# Fitting an antibody to acyl carrier protein

The target was acyl carrier protein from Eubacteriales: MGWKYFRMVNLFERSNENKLWIKNKVKEKRKEEIIMTERMKEIVAEALNVEIETLKEDTSFKEDLGADSLDLFELVMAFEEEFGVEILSEDLEKITTIKDAAAYMEAHKE

The starting antibody Fv, numbered sequentially along each chain, was: VH: QVQLVQSGAEVKKPGASVKVSCKAFGYTFTDHIMHWVRQAPGQGLEWVGWITPILGVTRYAQKFQGRVTMTRDTSISTAYMELSRLRSDDTAVYYCARGLKGYINALDSWGQGTMVTVSS VL: DIQMTQSPSSVSASVGDRVTIACQASQYILNDVNWYQQRPGKAPQLLIYKTSNLHSGVPSRFSGSGSGTDFTLTINSLQPEDFATYYCQQYFIGPLTFGGGTKLEIK

Predicted starting complex, target first:
């Protein structure tokens, strides 16, 4: 009786600790995503000489900010250096917004 | 259906300023970058700069930096280029031209041009 | 600034001829070249973007090719309406720059 009860309580406590750990990991991941997006906006604002307050996740580098080929190359290099992720040449044309860049970095951050 | 209609010809003296307008029809004005390009009589094409109408971001060729200002009024789908401290070698036809979606530096629609003559 | 050198500066040809216009960049520009046609007294019109893509409504007798520094516009089976001045334009690095133009005259 005591051994089985003790074991059930320990499993229940471990289950509750897992729920708290998962909740903390989700909160920490959400904070990390916000920091990444804000850091990307800083990089874009500096590279393209625009006001950071005008930037949104769906702001297009080319269409909204007028980036040319050199600007895009420099942005890609800055993103690679900042986040430690290589952007493959064939993927460059798919990265048109800050949102696209963030999604790419998230998908390849291993 | 896409049409860019520019303001009429202007004659100016050296040292004056000119402001050329370009009204867009037949498309969503804020979806396309707007370029300005000039052509002196009997000469080739020279890029002046661009403006992104949605955000008002501008970039100018270095030789015009400090003399040109590009603006827009999205409520009337109109872009403007103002060139100050005019000199005789600014005599040209000035075109507005919109960028192709996805290829913003390919100029797929052009205004009729505005002749600006600078003479003493 | 990137200089775009067009050759020849003018060419005379007959209807039905094949005409090739060359454009050379002063440095490597990938394939970042557009081509325009300008008829006398008119605004330029886009023919080809990104070296080889035909703009909507442009006849298939027009084609573009090249890479790096050397680019060409080819007109197969020249038509009377093709009598115009042709400009190449780079967009690799600002400022955007145009070639000096090639005037096509029909014999």
């Amino acid at each position: 009786m005591g051994w089985k009860y003790f074991r059930m309580v320990n499993l229940f406590e471990r289950s509750n600790e897992n729920k708290l750990w998962i909740k903390n990991k989700v909160k920490e991941k959400r904070k990390e995503e916000i920091i990444m997006t804000e850091r990307m906006k800083e990089i874009v604002a500096e590279a393209l000489n625009v006001e950071i307050e005008t930037l949104k996740e769906d702001t297009s580098f080319k269409e909204d900010l007028g980036a040319d080929s050199l600007d895009l190359f420099e942005l890609v290099m800055a993103f690679e250096e900042e986040f430690g992720v290589e952007i493959l040449s064939e993927d460059l044309e798919k990265i048109t917004t800050i949102k696209d860049a963030a999604a790419y970095m998230e998908a390849h951050k291993e | 259906q896409v049409q860019l209609v520019q303001s009429g010809a202007e004659v100016k003296k050296p040292g004056a300023s000119v402001k050329v307008s370009c009204k867009a029809f037949g498309y969503t004005f804020t979806d396309h970058i707007m370029h300005w390009v000039r052509q002196a009589p009997g000469q080739g094409l020279e890029w002046v700069g661009w403006i992104t109408p949605i955000l008002g971001v501008t970039r100018y060729a270095q030789k015009f930096q400090g003399r040109v200002t590009m603006t827009r009024d999205t409520s009337i789908s109109t872009a403007y280029m103002e060139l100050s401290r005019l000199r005789s070698d600014d005599t040209a036809v000035y075109y507005c031209a919109r960028g192709l979606k996805g290829y913003i530096n390919a100029l797929d629609s052009w205004g009729q041009g505005t002749m600006v003559t600078v003479s003493s | 600034d990137i200089q775009m050198t067009q050759s020849p500066s003018s060419v005379s040809a007959s209807v039905g001829d094949r005409v090739t216009i060359a454009c050379q960049a002063s440095q490597y520009i990938l394939n970042d070249v557009n081509w325009y046609q300008q008829r006398p007294g008119k605004a330029p019109q886009l023919l080809i973007y990104k070296t080889s893509n035909l703009h909507s409504g442009v006849p298939s007798r027009f084609s573009g090719s090249g890479s790096g520094t050397d680019f060409t516009l080819t007109i197969n089976s020249l038509q009377p309406e093709d009598f115009a001045t042709y400009y190449c334009q780079q967009y690799f690095i600002g400022p955007l720059t145009f070639g000096g133009g090639t005037k096509l005259e029909i014999k």

None of these binders was made or assayed, so every structure and binding effect is a prediction.

## Heavy-chain CDR-H2 and the CDR3 loops

Candidate 1 combined heavy-chain p.Arg59Asn with light-chain p.Ile93Trp, and it ranked far worse than the start, which remained the template, our best design so far. In CDR-H2, Arg59 had formed salt bridges with target Asp68 and Asp71, while Ile93 in CDR-L3 had rested against target Leu70. A short, neutral asparagine cannot replace that charge, and tryptophan may have been too bulky. The variant could not be placed reliably on the target, so in this and similar cases we can only reason from the old contacts.

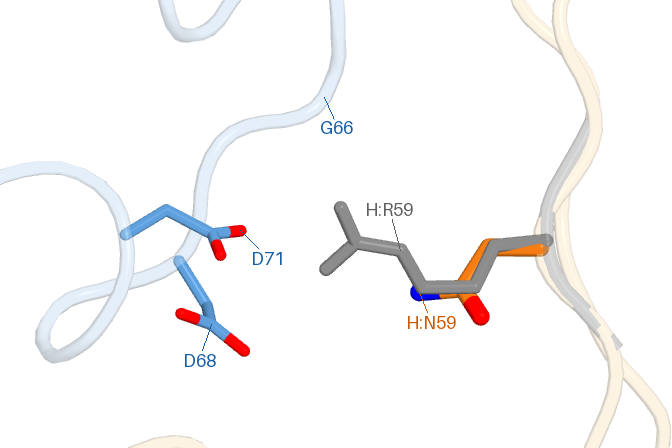
Heavy-chain p.Arg59Asn is overlaid on the template's pose near target Gly66, Asp68 and Asp71, with the old side chain gray, the new one orange and the target's residues blue. Each close-up shows one of several predicted models, with close polar atoms joined by dashes; the description keeps to bonds found in a majority of the models.

Candidate 2 carried heavy-chain p.Thr52Gly, p.Leu55Ile and p.Gly102Lys, and was predicted to weaken binding sharply. In CDR-H2, Thr52 had hydrogen-bonded to the backbone of target Asp64, with Leu55 leaning on the same residue. In CDR-H3, Gly102 had made backbone hydrogen bonds to target Lys62 and Glu63. No dependable pose emerged. Perhaps one loop missed its hydroxyl, or the other missed the backbone freedom of glycine.

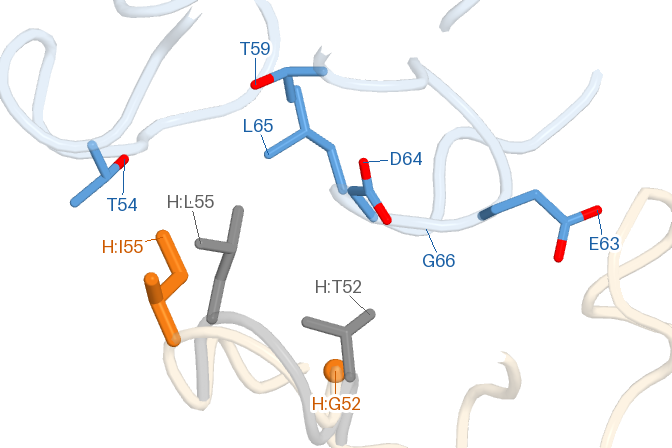
Heavy-chain p.Leu55Ile and p.Thr52Gly are overlaid near target Thr54, Asp64 and Leu65.

With heavy-chain p.Leu55Gly, p.Arg59Ser and p.Lys101Leu, plus light-chain p.Phe92Tyr, candidate 3 underperformed badly in silico. It gave up the leucine beside target Asp64, the salt-bridging arginine, and a CDR-H3 lysine that had grazed target Glu63. The CDR-L3 ring that had lain on target Ser69 gained a hydroxyl. The new contacts were uncertain, but removing positive charge opposite an acidic surface was a plausible cost.

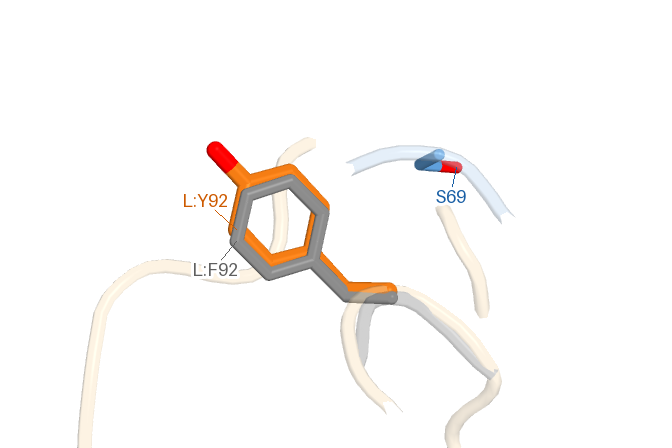
Light-chain p.Phe92Tyr is overlaid beside target Ser69.

Candidate 4 brought heavy-chain p.Asp31Gly, p.Val57Ser and p.Gly102Glu together with light-chain p.Asp32Gln, and ranked worse. Heavy-chain Asp31, in CDR-H1, had only brushed target Glu63, but heavy-chain Val57 had made a hydrophobic contact with target Val50, and Asp32 in CDR-L1 had hydrogen-bonded to target Ser69. The new glutamate may also have repelled target Glu63, although no reliable pose showed it.

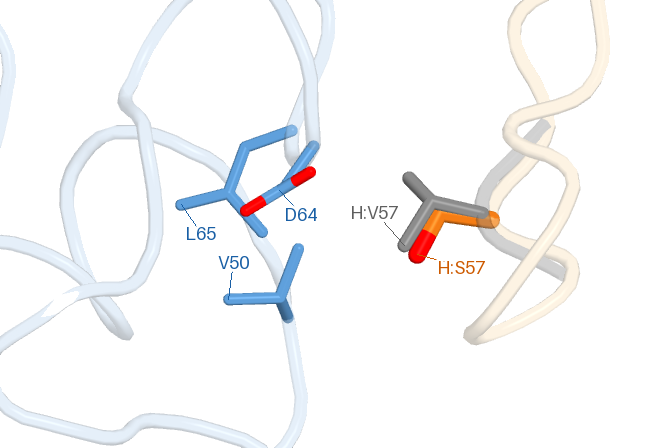
Heavy-chain p.Val57Ser is overlaid near target Val50, Asp64 and Leu65.

For candidate 5, heavy-chain p.Leu55Thr, p.Val57Leu and p.Arg59Asn joined light-chain p.Phe92Ser, and predicted binding weakened greatly. The side chains against target Asp64 and Val50 changed shape, the ring over target Ser69 disappeared, and the binder's placement became unclear. Notice that the arginine had gone again, making its salt bridges a recurring suspect.

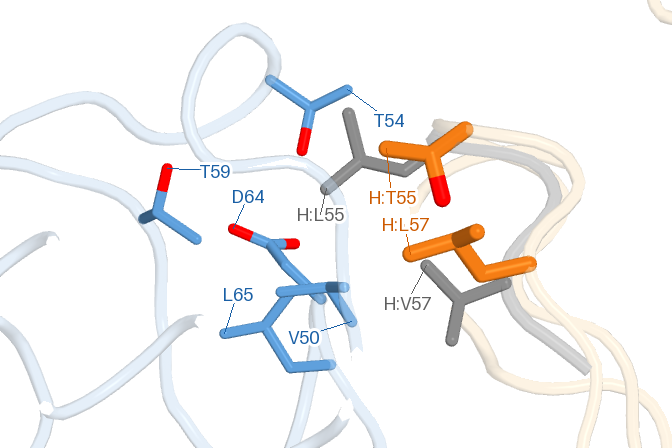
Heavy-chain p.Leu55Thr and p.Val57Leu are overlaid near target Val50, Thr54 and Asp64.

Candidate 6 carried heavy-chain p.Ile33Val and p.Ile54Leu with light-chain p.Phe92Trp and p.Ile93Val. It ranked far worse. Heavy-chain Ile33 had skimmed target Gly66, heavy-chain Ile54 had met target Asp64, and the light-chain pair had covered target Ser69 and Leu70. Every replacement stayed hydrophobic, yet no convincing complex resulted, which suggested that exact shape mattered at one or more of these sites.

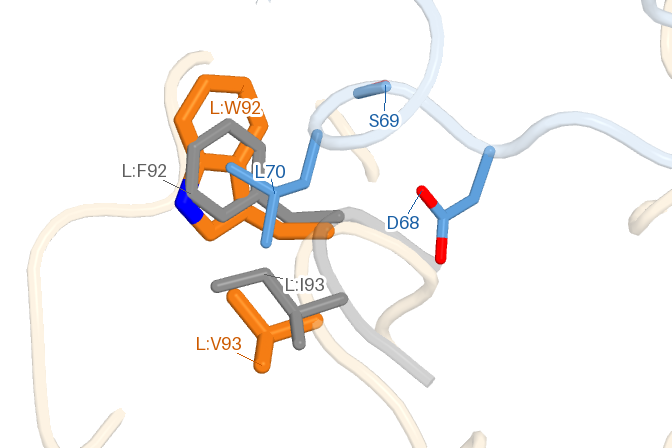
Light-chain p.Phe92Trp and p.Ile93Val are overlaid near target Asp68, Ser69 and Leu70.

Heavy-chain p.Ile54Asn, p.Arg59Gly, p.Gly102Lys and p.Ile104Leu made up candidate 7, which underperformed heavily in silico. Ile104, in CDR-H3, had nestled against target Lys62, Glu63 and Gly66. With the pose unresolved, we could not separate its replacement from the polar change beside target Asp64, the lost salt bridges, or the side chain added at the hydrogen-bonding glycine.

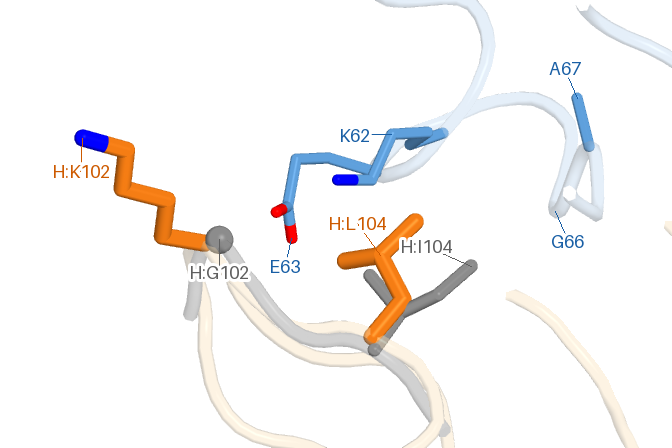
Heavy-chain p.Ile104Leu and p.Gly102Lys are overlaid near target Lys62, Glu63 and Gly66.

## Along the target from Lys62 to Asp71

Candidate 8 paired heavy-chain p.Ile54Glu with p.Tyr103Gly, ranked better, and became the template. In CDR-H3, Tyr103 had scarcely reached target Glu63, whereas Gly103 made backbone hydrogen bonds to target Lys62 and Glu63. Removing the ring may have let the loop settle differently. Heavy-chain Glu54 lay against target Asp64 as isoleucine had, an acid beside an acid with no obvious advantage.

The neighbours shifted too. Heavy-chain Ile33 and Thr52 gained contact with target Glu63, and light-chain Phe92 gained a backbone-to-backbone hydrogen bond with target Ser69. In exchange, heavy-chain Val57 left target Val50, and heavy-chain Ile104 left target Lys62 and Glu63.

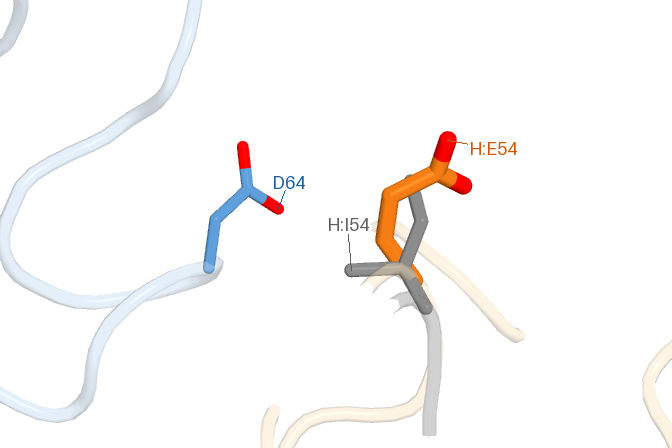
Heavy-chain p.Ile54Glu is shown beside target Asp64.

Candidate 9 added heavy-chain p.Glu54Tyr and p.Arg59Asn with light-chain p.Phe92Gln and p.Gly94Asn, and was predicted to weaken binding severely. In the template, light-chain Phe92 had bonded to the backbone of target Ser69 and Leu70 while resting on Ser69 and Phe73, and light-chain Gly94 had made a backbone hydrogen bond to target Asp68. The variant's pose was doubtful, but it had altered both chains' partners for Asp68, as well as the residue against target Asp64.

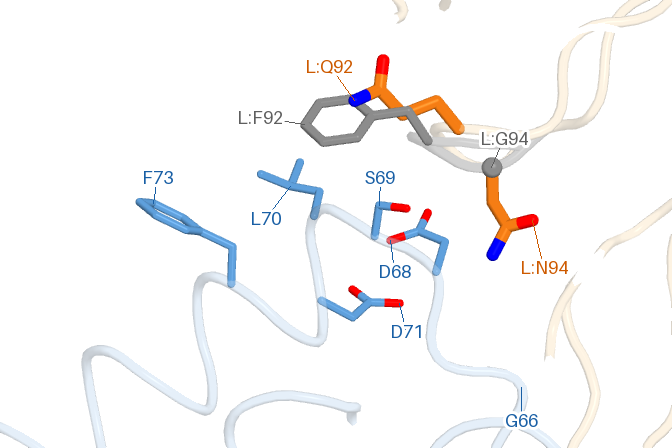
Light-chain p.Phe92Gln and p.Gly94Asn are shown with target Asp68, Ser69, Leu70 and Phe73.

Candidate 10, with heavy-chain p.Thr52Val and light-chain p.Ile93Leu and p.Gly94Ile, ranked far worse. Valine resembles threonine in shape but lacks the hydroxyl for bonding to the backbone of target Asp64. In CDR-L3, the side chain on target Leu70 was reshaped, and isoleucine may have crowded the close approach to target Asp68. There was no trustworthy pose to decide among these explanations.

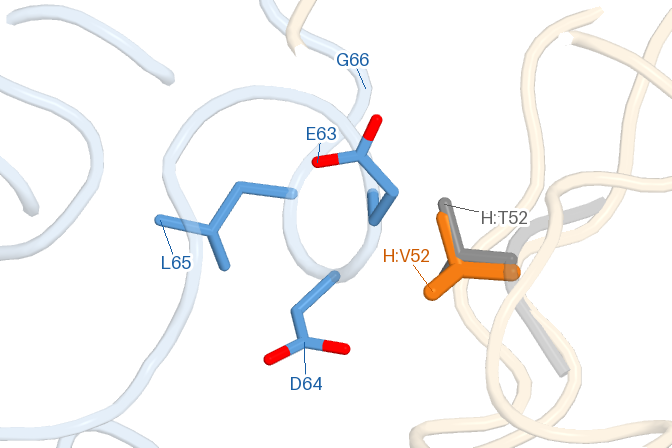
Heavy-chain p.Thr52Val is overlaid near target Glu63, Asp64 and Leu65.

In candidate 11, heavy-chain p.Thr52Leu and p.Arg59Trp were predicted to weaken binding markedly. Leucine could not supply the side-chain hydrogen bond to target Asp64, nor tryptophan the salt bridges to target Asp68 and Asp71. The complex was poorly defined, and hydrophobic bulk seemed a poor substitute for polar contacts.

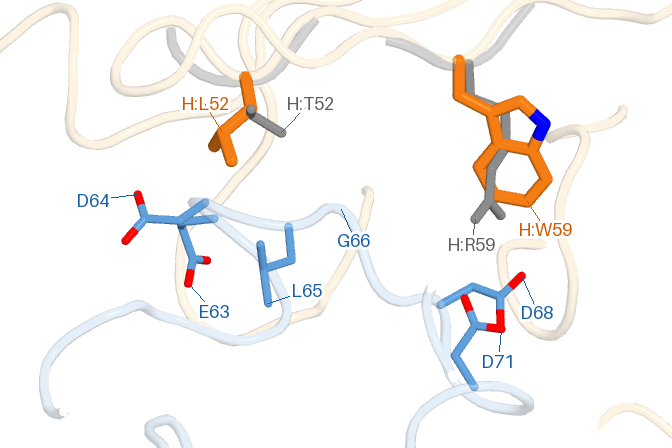
Heavy-chain p.Thr52Leu and p.Arg59Trp are overlaid near target Asp64, Asp68 and Asp71.

Candidate 12 combined heavy-chain p.Arg59Asn and p.Gly103Tyr, and underperformed in silico by a wide margin. It surrendered the arginine and the glycine that had bonded to target Lys62 and Glu63, and found no clear pose. Since the starting design had accommodated this tyrosine, suspicion again fell on the missing arginine, though that change was not isolated.

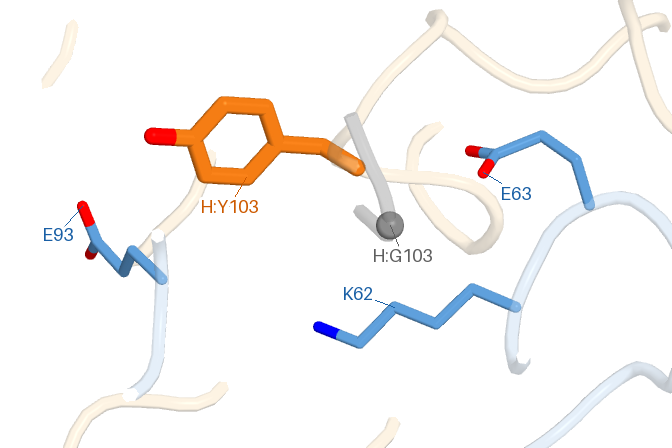
Heavy-chain p.Gly103Tyr is overlaid near target Lys62, Glu63 and Glu93.

## The CDR1 loops and their neighbours

Candidate 13 carried heavy-chain p.Gly103Ile with light-chain p.Leu30Phe and p.Tyr91Leu. It outperformed the template in silico and replaced it. Heavy-chain Ile103 lost glycine's hydrogen bonds to target Lys62 and Glu63, and Phe30 in CDR-L1 lost leucine's contact with target Phe73, with neither finding a lasting partner. Light-chain Leu91 only grazed target Ser69, as tyrosine had, and the salt bridge from light-chain Lys50 to target Glu93 vanished. The contacts did not explain this gain.

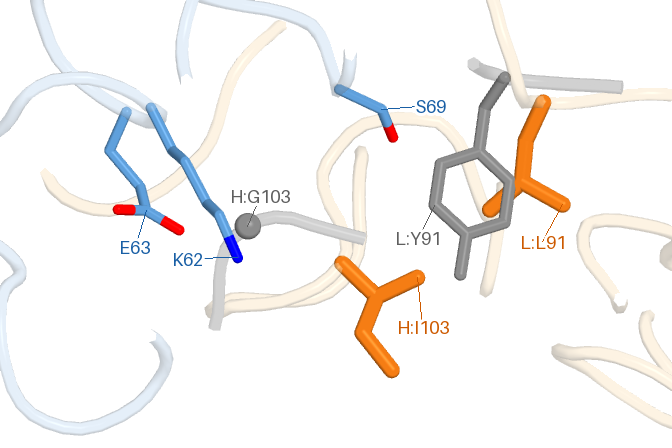
Heavy-chain p.Gly103Ile and light-chain p.Tyr91Leu are shown with target Lys62, Glu63 and Ser69.

Candidate 14 introduced heavy-chain p.Ile33Tyr, p.Thr52Asn and p.Lys101Arg with light-chain p.Leu91Tyr, and ranked far worse. Heavy-chain Ile33, Thr52 and Lys101 had all pressed against target Glu63, so much of its surroundings changed at once, whereas light-chain Leu91 had been marginal. Crowding was possible, but the modelled placement was too uncertain to show it.

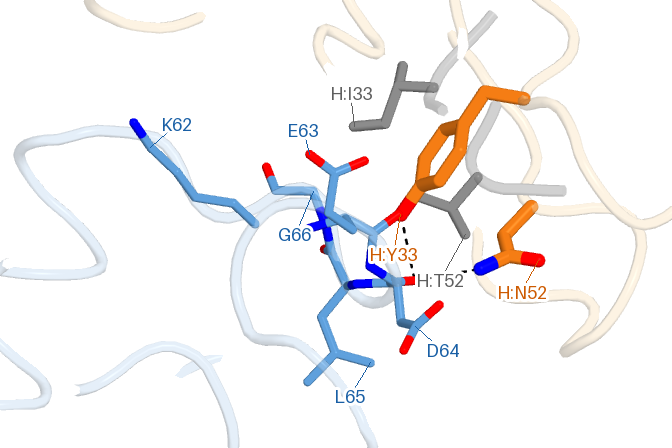
Heavy-chain p.Ile33Tyr and p.Thr52Asn are shown with target Glu63, Asp64 and Gly66.

Candidate 15 introduced heavy-chain p.Ile33Phe, p.Thr52Asn and p.Ile103Gly with light-chain p.Leu91Tyr. Predicted to strengthen binding, it became the template. Where heavy-chain Ile33 had met target Glu63, phenylalanine spread across Glu63, Asp64 and Gly66, a stretch whose glycine plausibly left room for a flat ring. Heavy-chain Asn52 gave up threonine's packing but kept the hydrogen bond to the backbone of target Asp64, and heavy-chain Trp50 gained contact with target Leu65.

Heavy-chain Gly103 merely brushed target Lys62 and Glu63, and light-chain Tyr91 made no stable contact. There were apparent costs in the heavy chain as well: Lys101 left target Glu63, Gly102 lost its bond to target Lys62, and Glu54 stopped packing against target Asp64 while staying near its like charge.

Compare this with candidate 14, which shared the asparagine and the light-chain tyrosine. The difference had to lie at heavy-chain positions 33, 101 or 103. Tyrosine's extra hydroxyl at 33 may have fitted poorly, but that remained an inference.

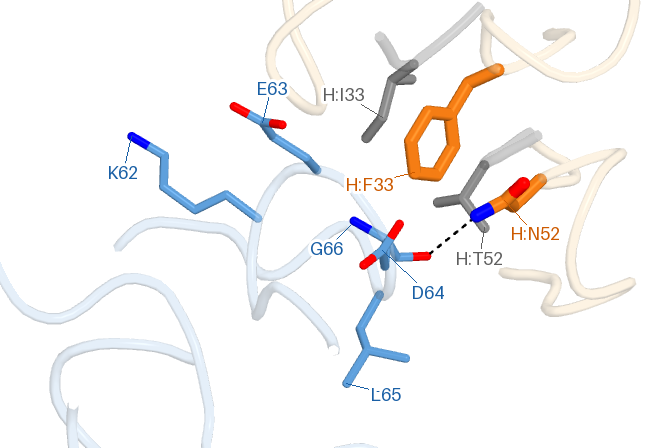
Heavy-chain p.Ile33Phe and p.Thr52Asn are shown with target Glu63, Asp64 and Gly66.

Candidate 16 paired heavy-chain p.Gly103Arg with light-chain p.Asp32Gly, and ranked far worse. Both old contacts had been light, the glycine's with target Lys62 and Glu63 and the aspartate's with target Ser69, so they hardly explained the drop. Arginine may have repelled target Lys62, or glycine may have loosened CDR-L1, but no secure pose supported either idea.

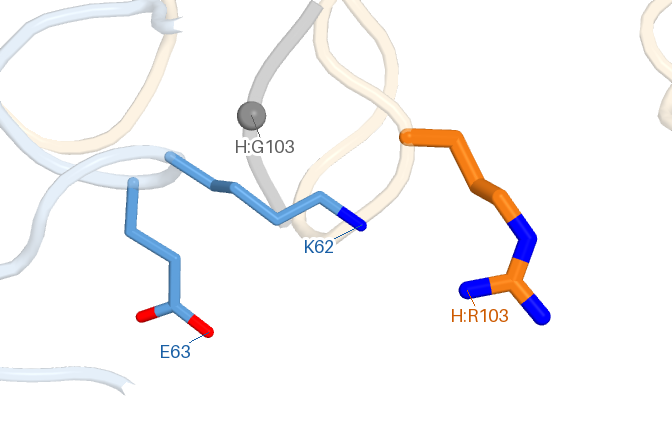
Heavy-chain p.Gly103Arg is overlaid near target Lys62 and Glu63.

## The whole interface

The best design overall was candidate 15, which ranked far better than the start and had a confidently predicted interface. It retained heavy-chain p.Ile33Phe, p.Thr52Asn, p.Ile54Glu and p.Tyr103Gly, plus light-chain p.Leu30Phe.

Its sequence was: VH: QVQLVQSGAEVKKPGASVKVSCKAFGYTFTDHFMHWVRQAPGQGLEWVGWINPELGVTRYAQKFQGRVTMTRDTSISTAYMELSRLRSDDTAVYYCARGLKGGINALDSWGQGTMVTVSS VL: DIQMTQSPSSVSASVGDRVTIACQASQYIFNDVNWYQQRPGKAPQLLIYKTSNLHSGVPSRFSGSGSGTDFTLTINSLQPEDFATYYCQQYFIGPLTFGGGTKLEIK

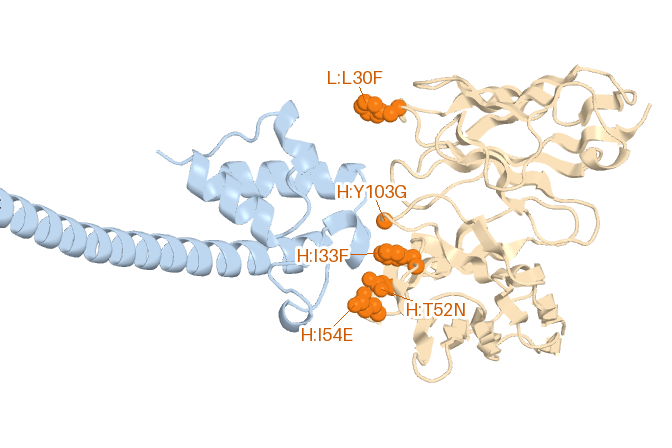
The whole final complex is shown with the target pale blue, the binder pale orange and the side chains that differ from the start as orange spheres.

So what did this target want? Mutations always came in groups, which made each preference an inference. Along target Glu63 to Gly66, the predictions favored aromatic packing from heavy-chain Phe33 and Trp50, supported by heavy-chain Leu55 and Ile104, with heavy-chain Val57 on target Val50. At heavy-chain 52 they favored a small hydrogen-bond donor, threonine or asparagine, for the backbone of target Asp64. Heavy-chain 103 accepted glycine or isoleucine, and heavy-chain Glu54 was carried along without evidence that its charge helped.

Along target Asp68 to Asp71, the predictions favored the positive charge of heavy-chain Arg59, finally paired with target Asp71, together with an aromatic Phe92, a branched hydrophobic Ile93 and a tiny Gly94 in the light chain. They disfavored every candidate that altered this light-chain trio, put a charged residue in place of heavy-chain Gly102, removed the donor at heavy-chain 52, or gave up heavy-chain Arg59.